# Mutating an antibody Fv against a CarD-like protein

The surface this antibody covers is mostly helical, with a few adjoining loops, and it mixes charged side chains with hydrophobic ones. It belongs to a CarD-like/TRCF RNAP-interacting domain-containing protein from Clostridiaceae.

Target sequence: MFNIGDKIYHPKFGSGTIVNIEEREILKEIKRYYMIKFVIEGIEIMLPVDDNSHKKIRKVIDKEELETILKKINDSPNSLPSKWIDRLKLYESILSKGDPYEMADIIRDINFLSQKKQLSKSEEKVLENFILLLSSEISIVLNVSIDEGKQKIINNLLS

Starting Fv: VH: EVQLVESGGGLVQPGGSLRLSCAASGFTGPPKYQNWVRQAPGKGLEWVGQISNIVLRYTTHYAESVKGRFTISRDDSKNSLYLQMNSLKTEDTAVYYCAREEEYNLILIEYWGQGTTVTVSS VL: DIVMTQTPLSLSVTPGQPASISCKSSQSVENLLGKNYLNWVLQKPGQSPQRLIYEASKRDSGVPDRFSGSGSGTDFTLKISRVEAEDVGVYYCMQTLGEDTFGQGTKLEIK

A model of the two together, with the target as the first chain:
């Protein structure tokens, strides 16, 4: 389904590029694998060419969608669940889906919550992780550094 | 050539107050987080507290041992970090360090000042 | 608070030999993404502390590759593959998932 040179997003590792497709024999089975190099820390991962991998990863969005997503960060925020355990379930769901629109919304909404109450350090790290993951997609789509990607998110958060 | 320099330490009586400063120079901008860490004579390191930047509205976190008595603030226009210490106890006697993390395109390095000594004694 | 327990509290090592320090936390320091918020900090005699390792296994910029960190969840290890004279000092683990806490420290000396 994906080709060499395709830019993809993985829910755990963020955005990366398929640098090769290789056949490997593992446990006396020959299978094809995507060889993927990720923006975050240059991690290189081997994913099987199968339906399970295709459920996990997606192609990165185009530039027009990215511009829309960056503007959404500055939209009016929605309130988050008042109980921390309900927020945690929401964060886990958004992380596992990897939808960049939901990620932009949750970045905006956590930042708004921080204006109303003190976040725990653990919840502050959740915000940092969402910013990092979305920044990896901005970086690969716009061909800019990860720091530039983070700055684009931060600039929209600060109005 | 980046540098962090703590100042404001000294001798103070129990119940007194003291204000520590940490001046930063050579950095390209304000950090996301800044920390105070202390070390009592002959003892290990103890985290005192942390302050965030404007993205998180300068929110602070404190160790339980100092909560309600110590206040961290920062002034990004002066590249300075502060620790206001009130209701001081002999247990607060320590060398106080400031620390900050720099990130350059996922490359991280942590910088520490040289420390300033606070002695709380009758 | 998350309690950090280091072993051993003291080490004497012949130069050129390896050293290993264990750190155990009272609860997991791993977040939702599998990141382990565990740092290693060295304080050399008469000096300010310096971070060596963050996120359990990542070296701070400029830290020699003879230092390596490993572990996850509650069990962590710092290894020095070949101890040098400049490595003397006190090594602390610390967690940053919650309100930061340090281990007791491990003093490394040269034999």
């Amino acid at each position: 389904m994906f080709n060499i040179g395709d830019k993809i997003y993985h829910p755990k590792f963020g955005s990366g590029t398929i640098v090769n497709i290789e056949e490997r024999e593992i446990l006396k089975e020959i299978k094809r694998y995507y060889m993927i190099k990720f923006v975050i820390e240059g991690i290189e991962i081997m994913l099987p060419v199968d339906d399970n991998s295709h459920k996990k990863i997606r192609k990165v969005i185009d530039k027009e969608e990215l511009e829309t997503i960056l503007k959404k960060i500055n939209d009016s925020p929605n309130s988050l669940p008042s109980k921390w355990i309900d927020r945690l379930k929401l964060y886990e769901s958004i992380l596992s889906k990897g939808d960049p629109y939901e990620m932009a919304d949750i970045i905006r909404d956590i930042n708004f919550l921080s204006q109303k109450k003190q976040l725990s350090k653990s919840e502050e790290k959740v915000l940092e992780n969402f910013i990092l993951l979305l920044s990896s997609e901005i970086s690969i789509v716009l061909n800019v550094s990860i720091d530039e990607g983070k700055q684009k998110i931060i600039n929209n958060l600060l109005s | 050539e980046v540098q962090l320099v703590e100042s404001g330490g000294g001798l103070v009586q129990p119940g007194g107050s003291l204000r520590l400063s940490c001046a930063a120079s050579g950095f390209t901008g304000p950090p996301k987080y800044q920390n105070w860490v202390r070390q009592a004579p002959g003892k290990g390191l103890e985290w005192v507290g942390q302050i965030s930047n404007i993205v998180l509205r300068y929110t602070t976190h404190y160790a339980e041992s100092v909560k309600g008595r110590f206040t961290i603030s920062r002034d990004d226009s002066k590249n300075s970090l502060y620790l206001q210490m009130n209701s001081l106890k002999t247990e607060d006697t320590a060398v106080y360090y400031c620390a900050r993390e720099e990130e350059y395109n996922l490359i991280l390095i942590e910088y520490w000042g040289q420390g300033t000594t606070v002695t709380v004694s009758s | 608070d998350i309690v950090m327990t280091q072993t051993p509290l003291s080490l004497s090592v012949t130069p050129g030999q390896p050293a290993s320090i264990s750190c155990k936390s009272s609860q997991s320091v791993e977040n939702l993404l599998g990141k382990n918020y565990l740092n290693w900090v060295l304080q050399k005699p008469g000096q300010s502390p310096q971070r060596l390792i963050y996120e359990a296994s990542k070296r701070d910029s400029g830290v020699p590759d003879r230092f390596s960190g490993s572990g996850s969840g509650t069990d962590f290890t710092l290894k020095i593959s070949r101890v040098e004279a400049e490595d003397v000092g006190v090594y602390y683990c610390m967690q940053t998932l919650g309100e930061d806490t340090f281990g007791q420290g491990t003093k490394l000396e040269i034999k």

Every structure and outcome here is a computed prediction, with nothing measured in a lab. H: and L: mark the binder's heavy and light chains, and unprefixed residues belong to the target. Numbering is sequential along each chain. Each step starts from the baseline, meaning the best design so far.

## Step 1: H:p.Val55Ile

With this mutation, predicted affinity falls. Both side chains rest against Ile154 from CDR-H2, but H:Asn105 in CDR-H3 loses contacts with Ser145 and Asp147. The extra bulk may shift how the binder sits, and H:Val55 stays.

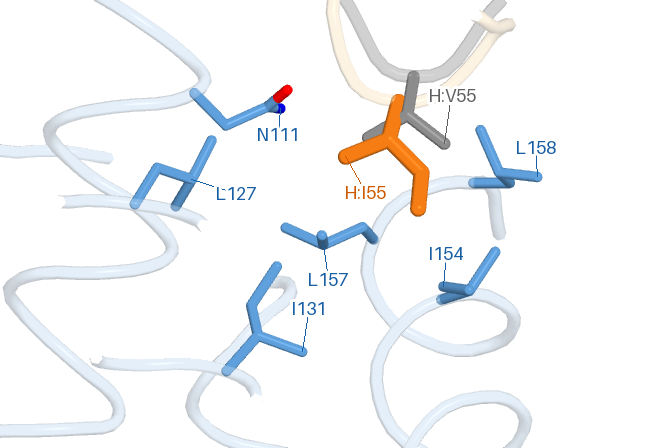
H:p.Val55Ile near Ile154 and Leu158, with the old side chain gray, the new one orange and target residues blue. The close-ups each come from a single predicted structure, whose polar contacts are dashed; the discussion ignores those that don't recur across predictions.

## Step 2: H:p.Tyr33Lys and L:p.Asp100Asn

The modelled interface after this pair is plausibly more stable. In CDR-H1, a salt bridge to Glu128 replaces the tyrosine's hydrogen bond and packing. In CDR-L3, the salt bridge to Lys121 becomes a hydrogen bond, and the L:Thr96 backbone also engages that lysine. Neither mutation can claim the gain alone, and both join the baseline.

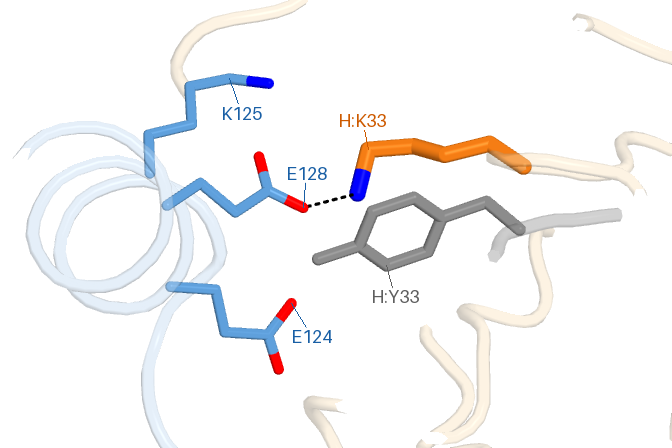
H:p.Tyr33Lys beside Glu124, Lys125 and Glu128.

## Step 3: H:p.Leu106Ile

This swap seems not to matter for predicted binding. Either isomer lies against Ile40, Glu41 and Ile146, suggesting that this CDR-H3 site tolerates different branching. The baseline keeps leucine.

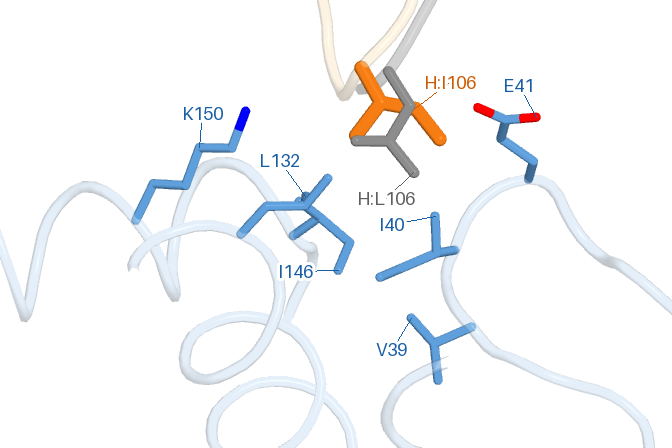
H:p.Leu106Ile among Ile40, Glu41 and Ile146.

## Step 4: H:p.Leu56Arg and L:p.Leu97Asp

With these mutations, the binder is predicted to hold the target far less firmly. Beforehand, H:Leu56 leans on Glu124, while L:Leu97 touches Ser122 and shares a backbone hydrogen bond with it. The variant cannot be placed reliably, so its contacts are unknown. Partly burying new charges could be costly at either site, and both are dropped.

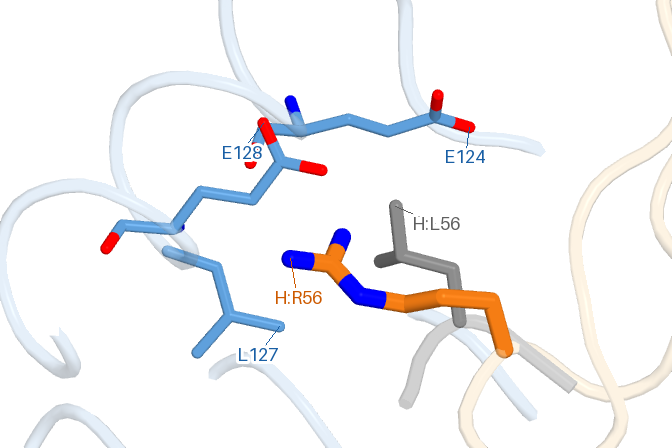
H:p.Leu56Arg overlaid on the earlier pose, near Glu124, Leu127 and Glu128.

## Step 5: H:p.Asn105Gly

In silico, this mutation should lower affinity. The asparagine fits against Ile146 and Asp147 and hydrogen-bonds to the Asp147 backbone. Glycine retains only the bond from its own backbone to Asp147, and may also loosen the loop. Asparagine stays.

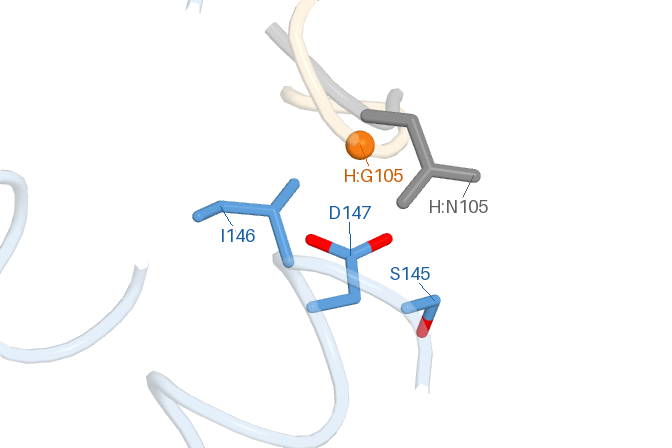
H:p.Asn105Gly beside Ser145, Ile146 and Asp147.

## Step 6: H:p.Ile109Arg

Here's the takeaway: predicted binding improves. Neither residue makes a lasting target contact from this CDR-H3 position, so the contacts don't explain the gain. H:Arg109 enters the baseline.

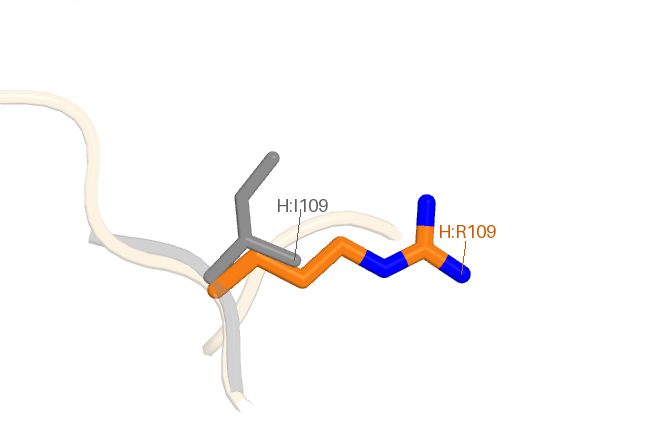
H:p.Ile109Arg, with no target residue near enough to draw.

## Step 7: H:p.Glu103Asn

With this mutation, computed affinity drops. The glutamate forms a salt bridge with Lys150, whereas the shorter, neutral asparagine finds no stable partner. Nearby H:Asn105 also loses contacts, so the bridge plausibly helps seat CDR-H3. Glutamate is retained.

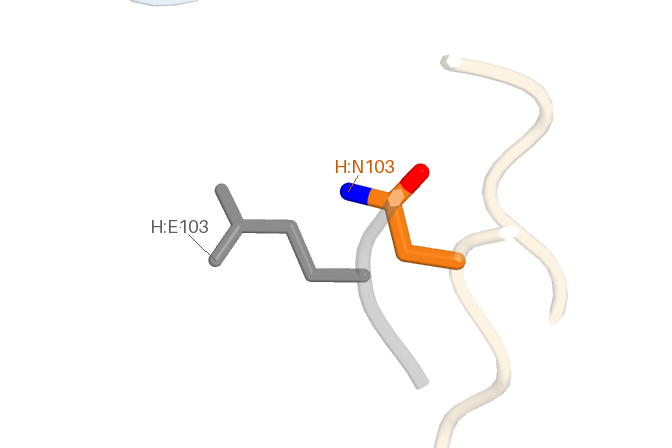
H:p.Glu103Asn, with the old binder overlaid on the new pose and no target residue in range.

## Step 8: H:p.Leu56His

The modelled interface after this mutation is plausibly much less stable. Leucine's fit against Glu124 gives way to a complex with no dependable pose. A preference for a nonpolar, aliphatic side chain would fit both this result and step 4, although the arginine there comes with a second mutation. Leucine remains.

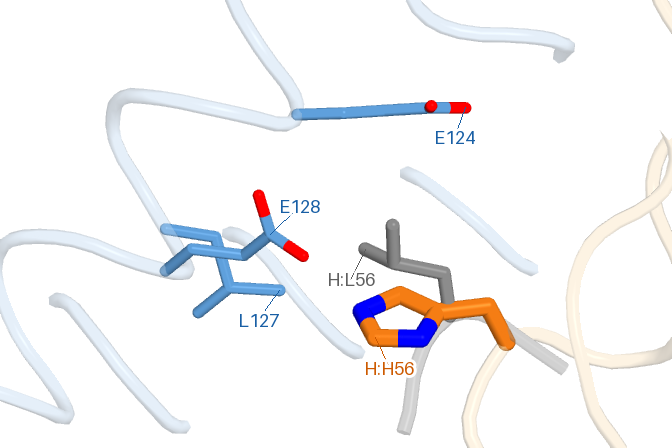
H:p.Leu56His overlaid on the earlier pose, near Glu124, Leu127 and Glu128.

## Step 9: H:p.Lys33Tyr and L:p.Glu99Gln

This pair seems to make little difference to predicted binding. Restoring tyrosine gives up the Glu128 salt bridge, but adds hydrogen bonds to Glu124 and Glu128 and removes a positive charge near Lys125. Those effects may cancel. L:Gln99, like the glutamate before it, only grazes Lys121. Neither mutation is kept.

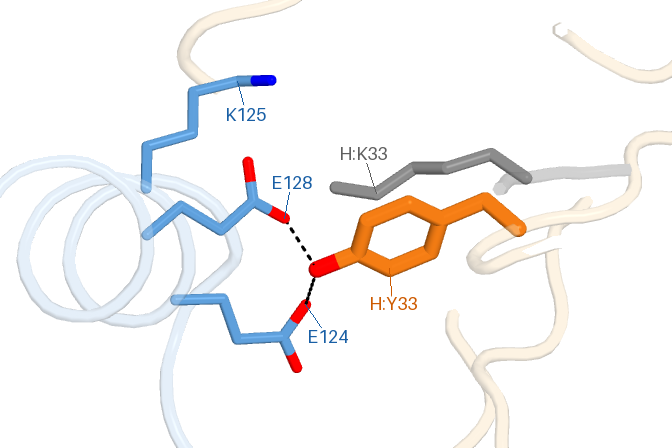
H:p.Lys33Tyr beside Glu124, Lys125 and Glu128.

## Step 10: L:p.Glu99Tyr and L:p.Asn100Gly

With these two, the binder is expected to grip the target far less firmly. In the baseline, L:Glu99 brushes Lys121 and L:Asn100 hydrogen-bonds to it, but the variant yields no trustworthy pose to compare. Losing the amide, adding a bulky ring or making CDR-L3 more flexible could each contribute. The baseline stands.

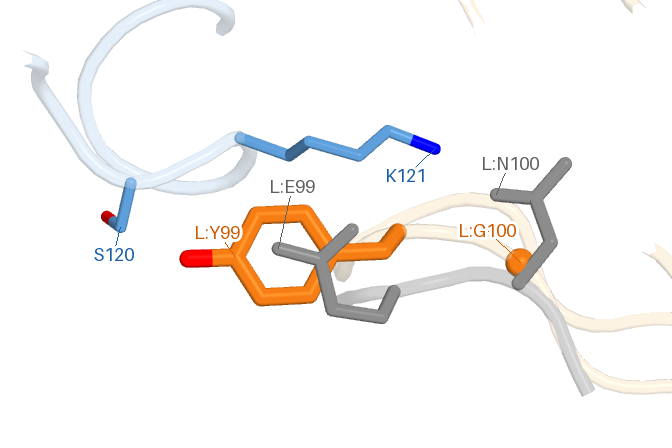
L:p.Glu99Tyr and L:p.Asn100Gly overlaid on the earlier pose, near Ser120 and Lys121.

## Step 11: L:p.Gly98Ser

In silico, this mutation should leave affinity about the same. The backbone hydrogen bonds from L:Gly98 and L:Thr96 to Lys121 disappear, and serine hardly reaches that residue. Those bonds appear dispensable here, though the baseline keeps glycine.

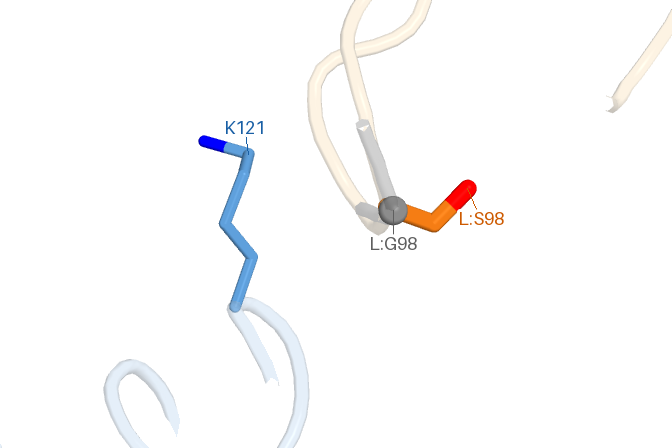
L:p.Gly98Ser next to Lys121.

## Step 12: H:p.Ser52Asn

The takeaway here is that predicted binding holds steady. Serine has no consistent target contact, while asparagine reaches from CDR-H2 to hydrogen-bond with Glu124. The new bond may only repay the cost of stripping water from both groups. Serine stays.

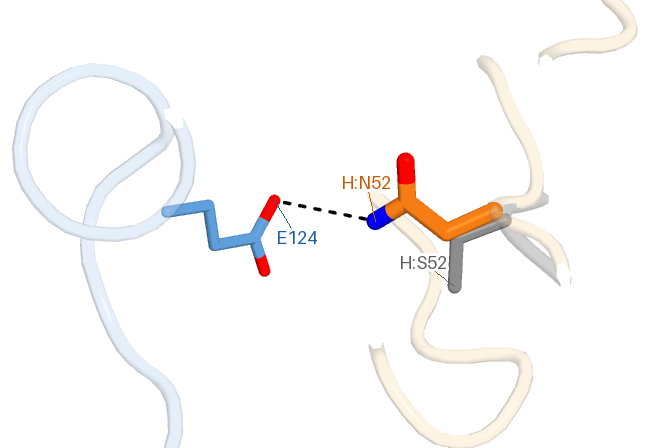
H:p.Ser52Asn next to Glu124.

## Step 13: H:p.Gln50Ser and H:p.Asn105Thr

With this pair, predicted affinity falls sharply. H:Gln50 and its replacement both merely skim Lys121. H:Thr105 gives up the asparagine's packing and hydrogen bonds, keeping a glancing contact with Asp147. Farther away, the Glu128 salt bridge and backbone bonds to Lys121 vanish. Step 5 makes the lost asparagine a reasonable suspect, but the two effects aren't separated. Both mutations are dropped.

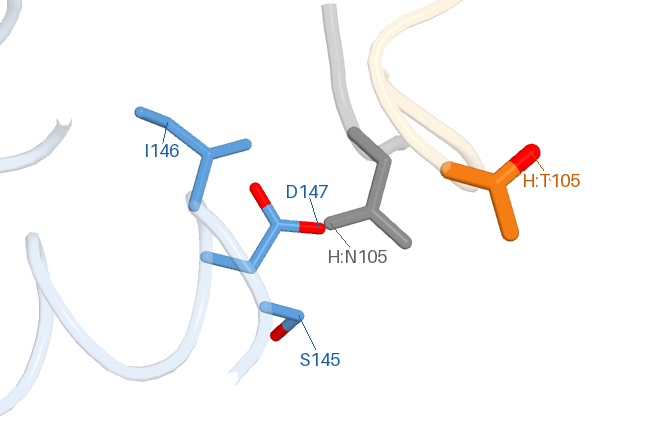
H:p.Asn105Thr beside Ser145, Ile146 and Asp147.

## Step 14: L:p.Asn31Phe and L:p.Gly98Ser

This combination seems to help predicted binding. In CDR-L1, L:Asn31 scarcely meets Asn129, whereas phenylalanine nestles against Trp84, Leu88, Ser122 and Val126. Its neighbor L:Leu32 trades Leu88 for Val126. The serine again costs backbone bonds to Lys121. Since it is neutral alone in step 11, the gain probably comes from the ring covering a largely hydrophobic patch. Both mutations join the baseline.

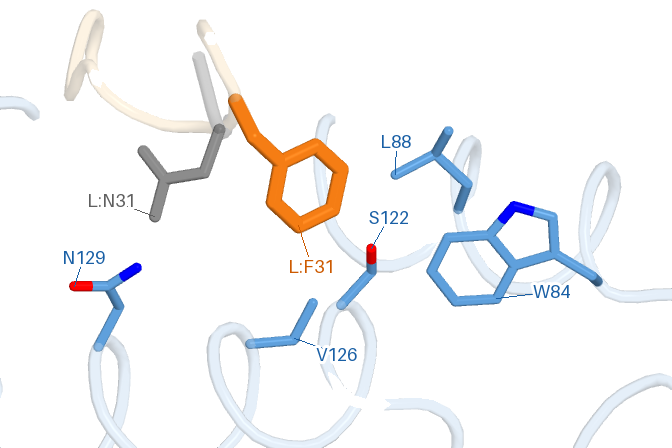
L:p.Asn31Phe among Trp84, Leu88, Ser122, Val126 and Asn129.

## Step 15: L:p.Tyr37Glu and L:p.Ser98Tyr

The modelled interface after these mutations is plausibly less stable. L:Glu37 still lies against Lys125 and adds a salt bridge to it, but lacks the tyrosine's hydrogen bond to Asn129. L:Tyr98 makes as little contact with Lys121 as serine does. Hydrogen bonds from CDR-H2 to Asn111 and from L:Thr96 to Lys125 also go, perhaps outweighing the new bridge. Neither mutation is adopted.

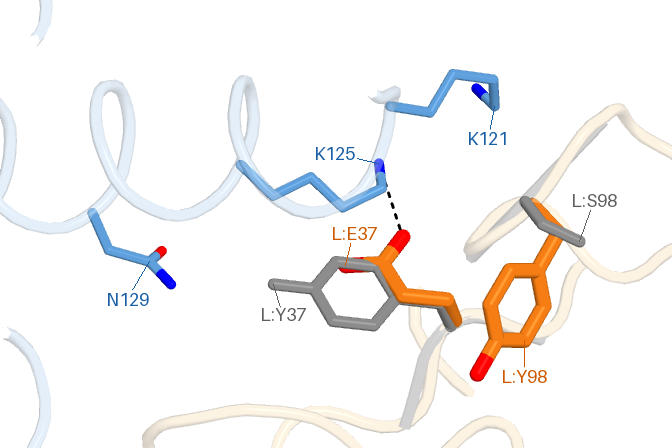
L:p.Tyr37Glu and L:p.Ser98Tyr near Lys121, Lys125 and Asn129.

## The resulting design

The best design comes from step 14 and carries H:p.Tyr33Lys, H:p.Ile109Arg, L:p.Asn31Phe, L:p.Gly98Ser and L:p.Asp100Asn. It is predicted to bind far better than the starting Fv, with a confidently modelled interface.

Final Fv: VH: EVQLVESGGGLVQPGGSLRLSCAASGFTGPPKKQNWVRQAPGKGLEWVGQISNIVLRYTTHYAESVKGRFTISRDDSKNSLYLQMNSLKTEDTAVYYCAREEEYNLILREYWGQGTTVTVSS VL: DIVMTQTPLSLSVTPGQPASISCKSSQSVEFLLGKNYLNWVLQKPGQSPQRLIYEASKRDSGVPDRFSGSGSGTDFTLKISRVEAEDVGVYYCMQTLSENTFGQGTKLEIK

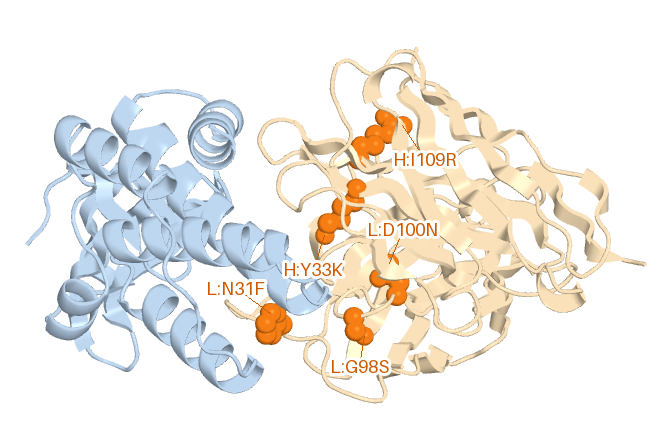
The whole final complex, with the target pale blue, the binder pale orange and side chains changed from the start as orange spheres.

## What this target wants from a binder

The predictions favor well-fitted nonpolar side chains: L:Phe31 on the patch formed by Trp84, Leu88 and Val126, H:Leu56 against Glu124, and the compact H:Val55 on Ile154. At H:106, leucine and isoleucine serve about equally.

Among polar contacts, they favor an acid at H:103 facing Lys150 and an asparagine at H:105 beside Asp147. Glu128 appears to accept lysine or tyrosine at H:33. L:Asn100 at Lys121 and L:Tyr37 at Lys125 and Asn129 look worth keeping, although the evidence for these three positions comes from paired mutations. Arginine is favored at H:109 for reasons the contacts don't reveal.

The predictions argue against histidine at H:56, charging H:56 and L:97 together, combining L:Tyr99 with L:Gly100, and trimming the side chains at H:103 or H:105. An added hydrogen bond or salt bridge does not guarantee better predicted binding, so weigh it against what the rest of the interface loses.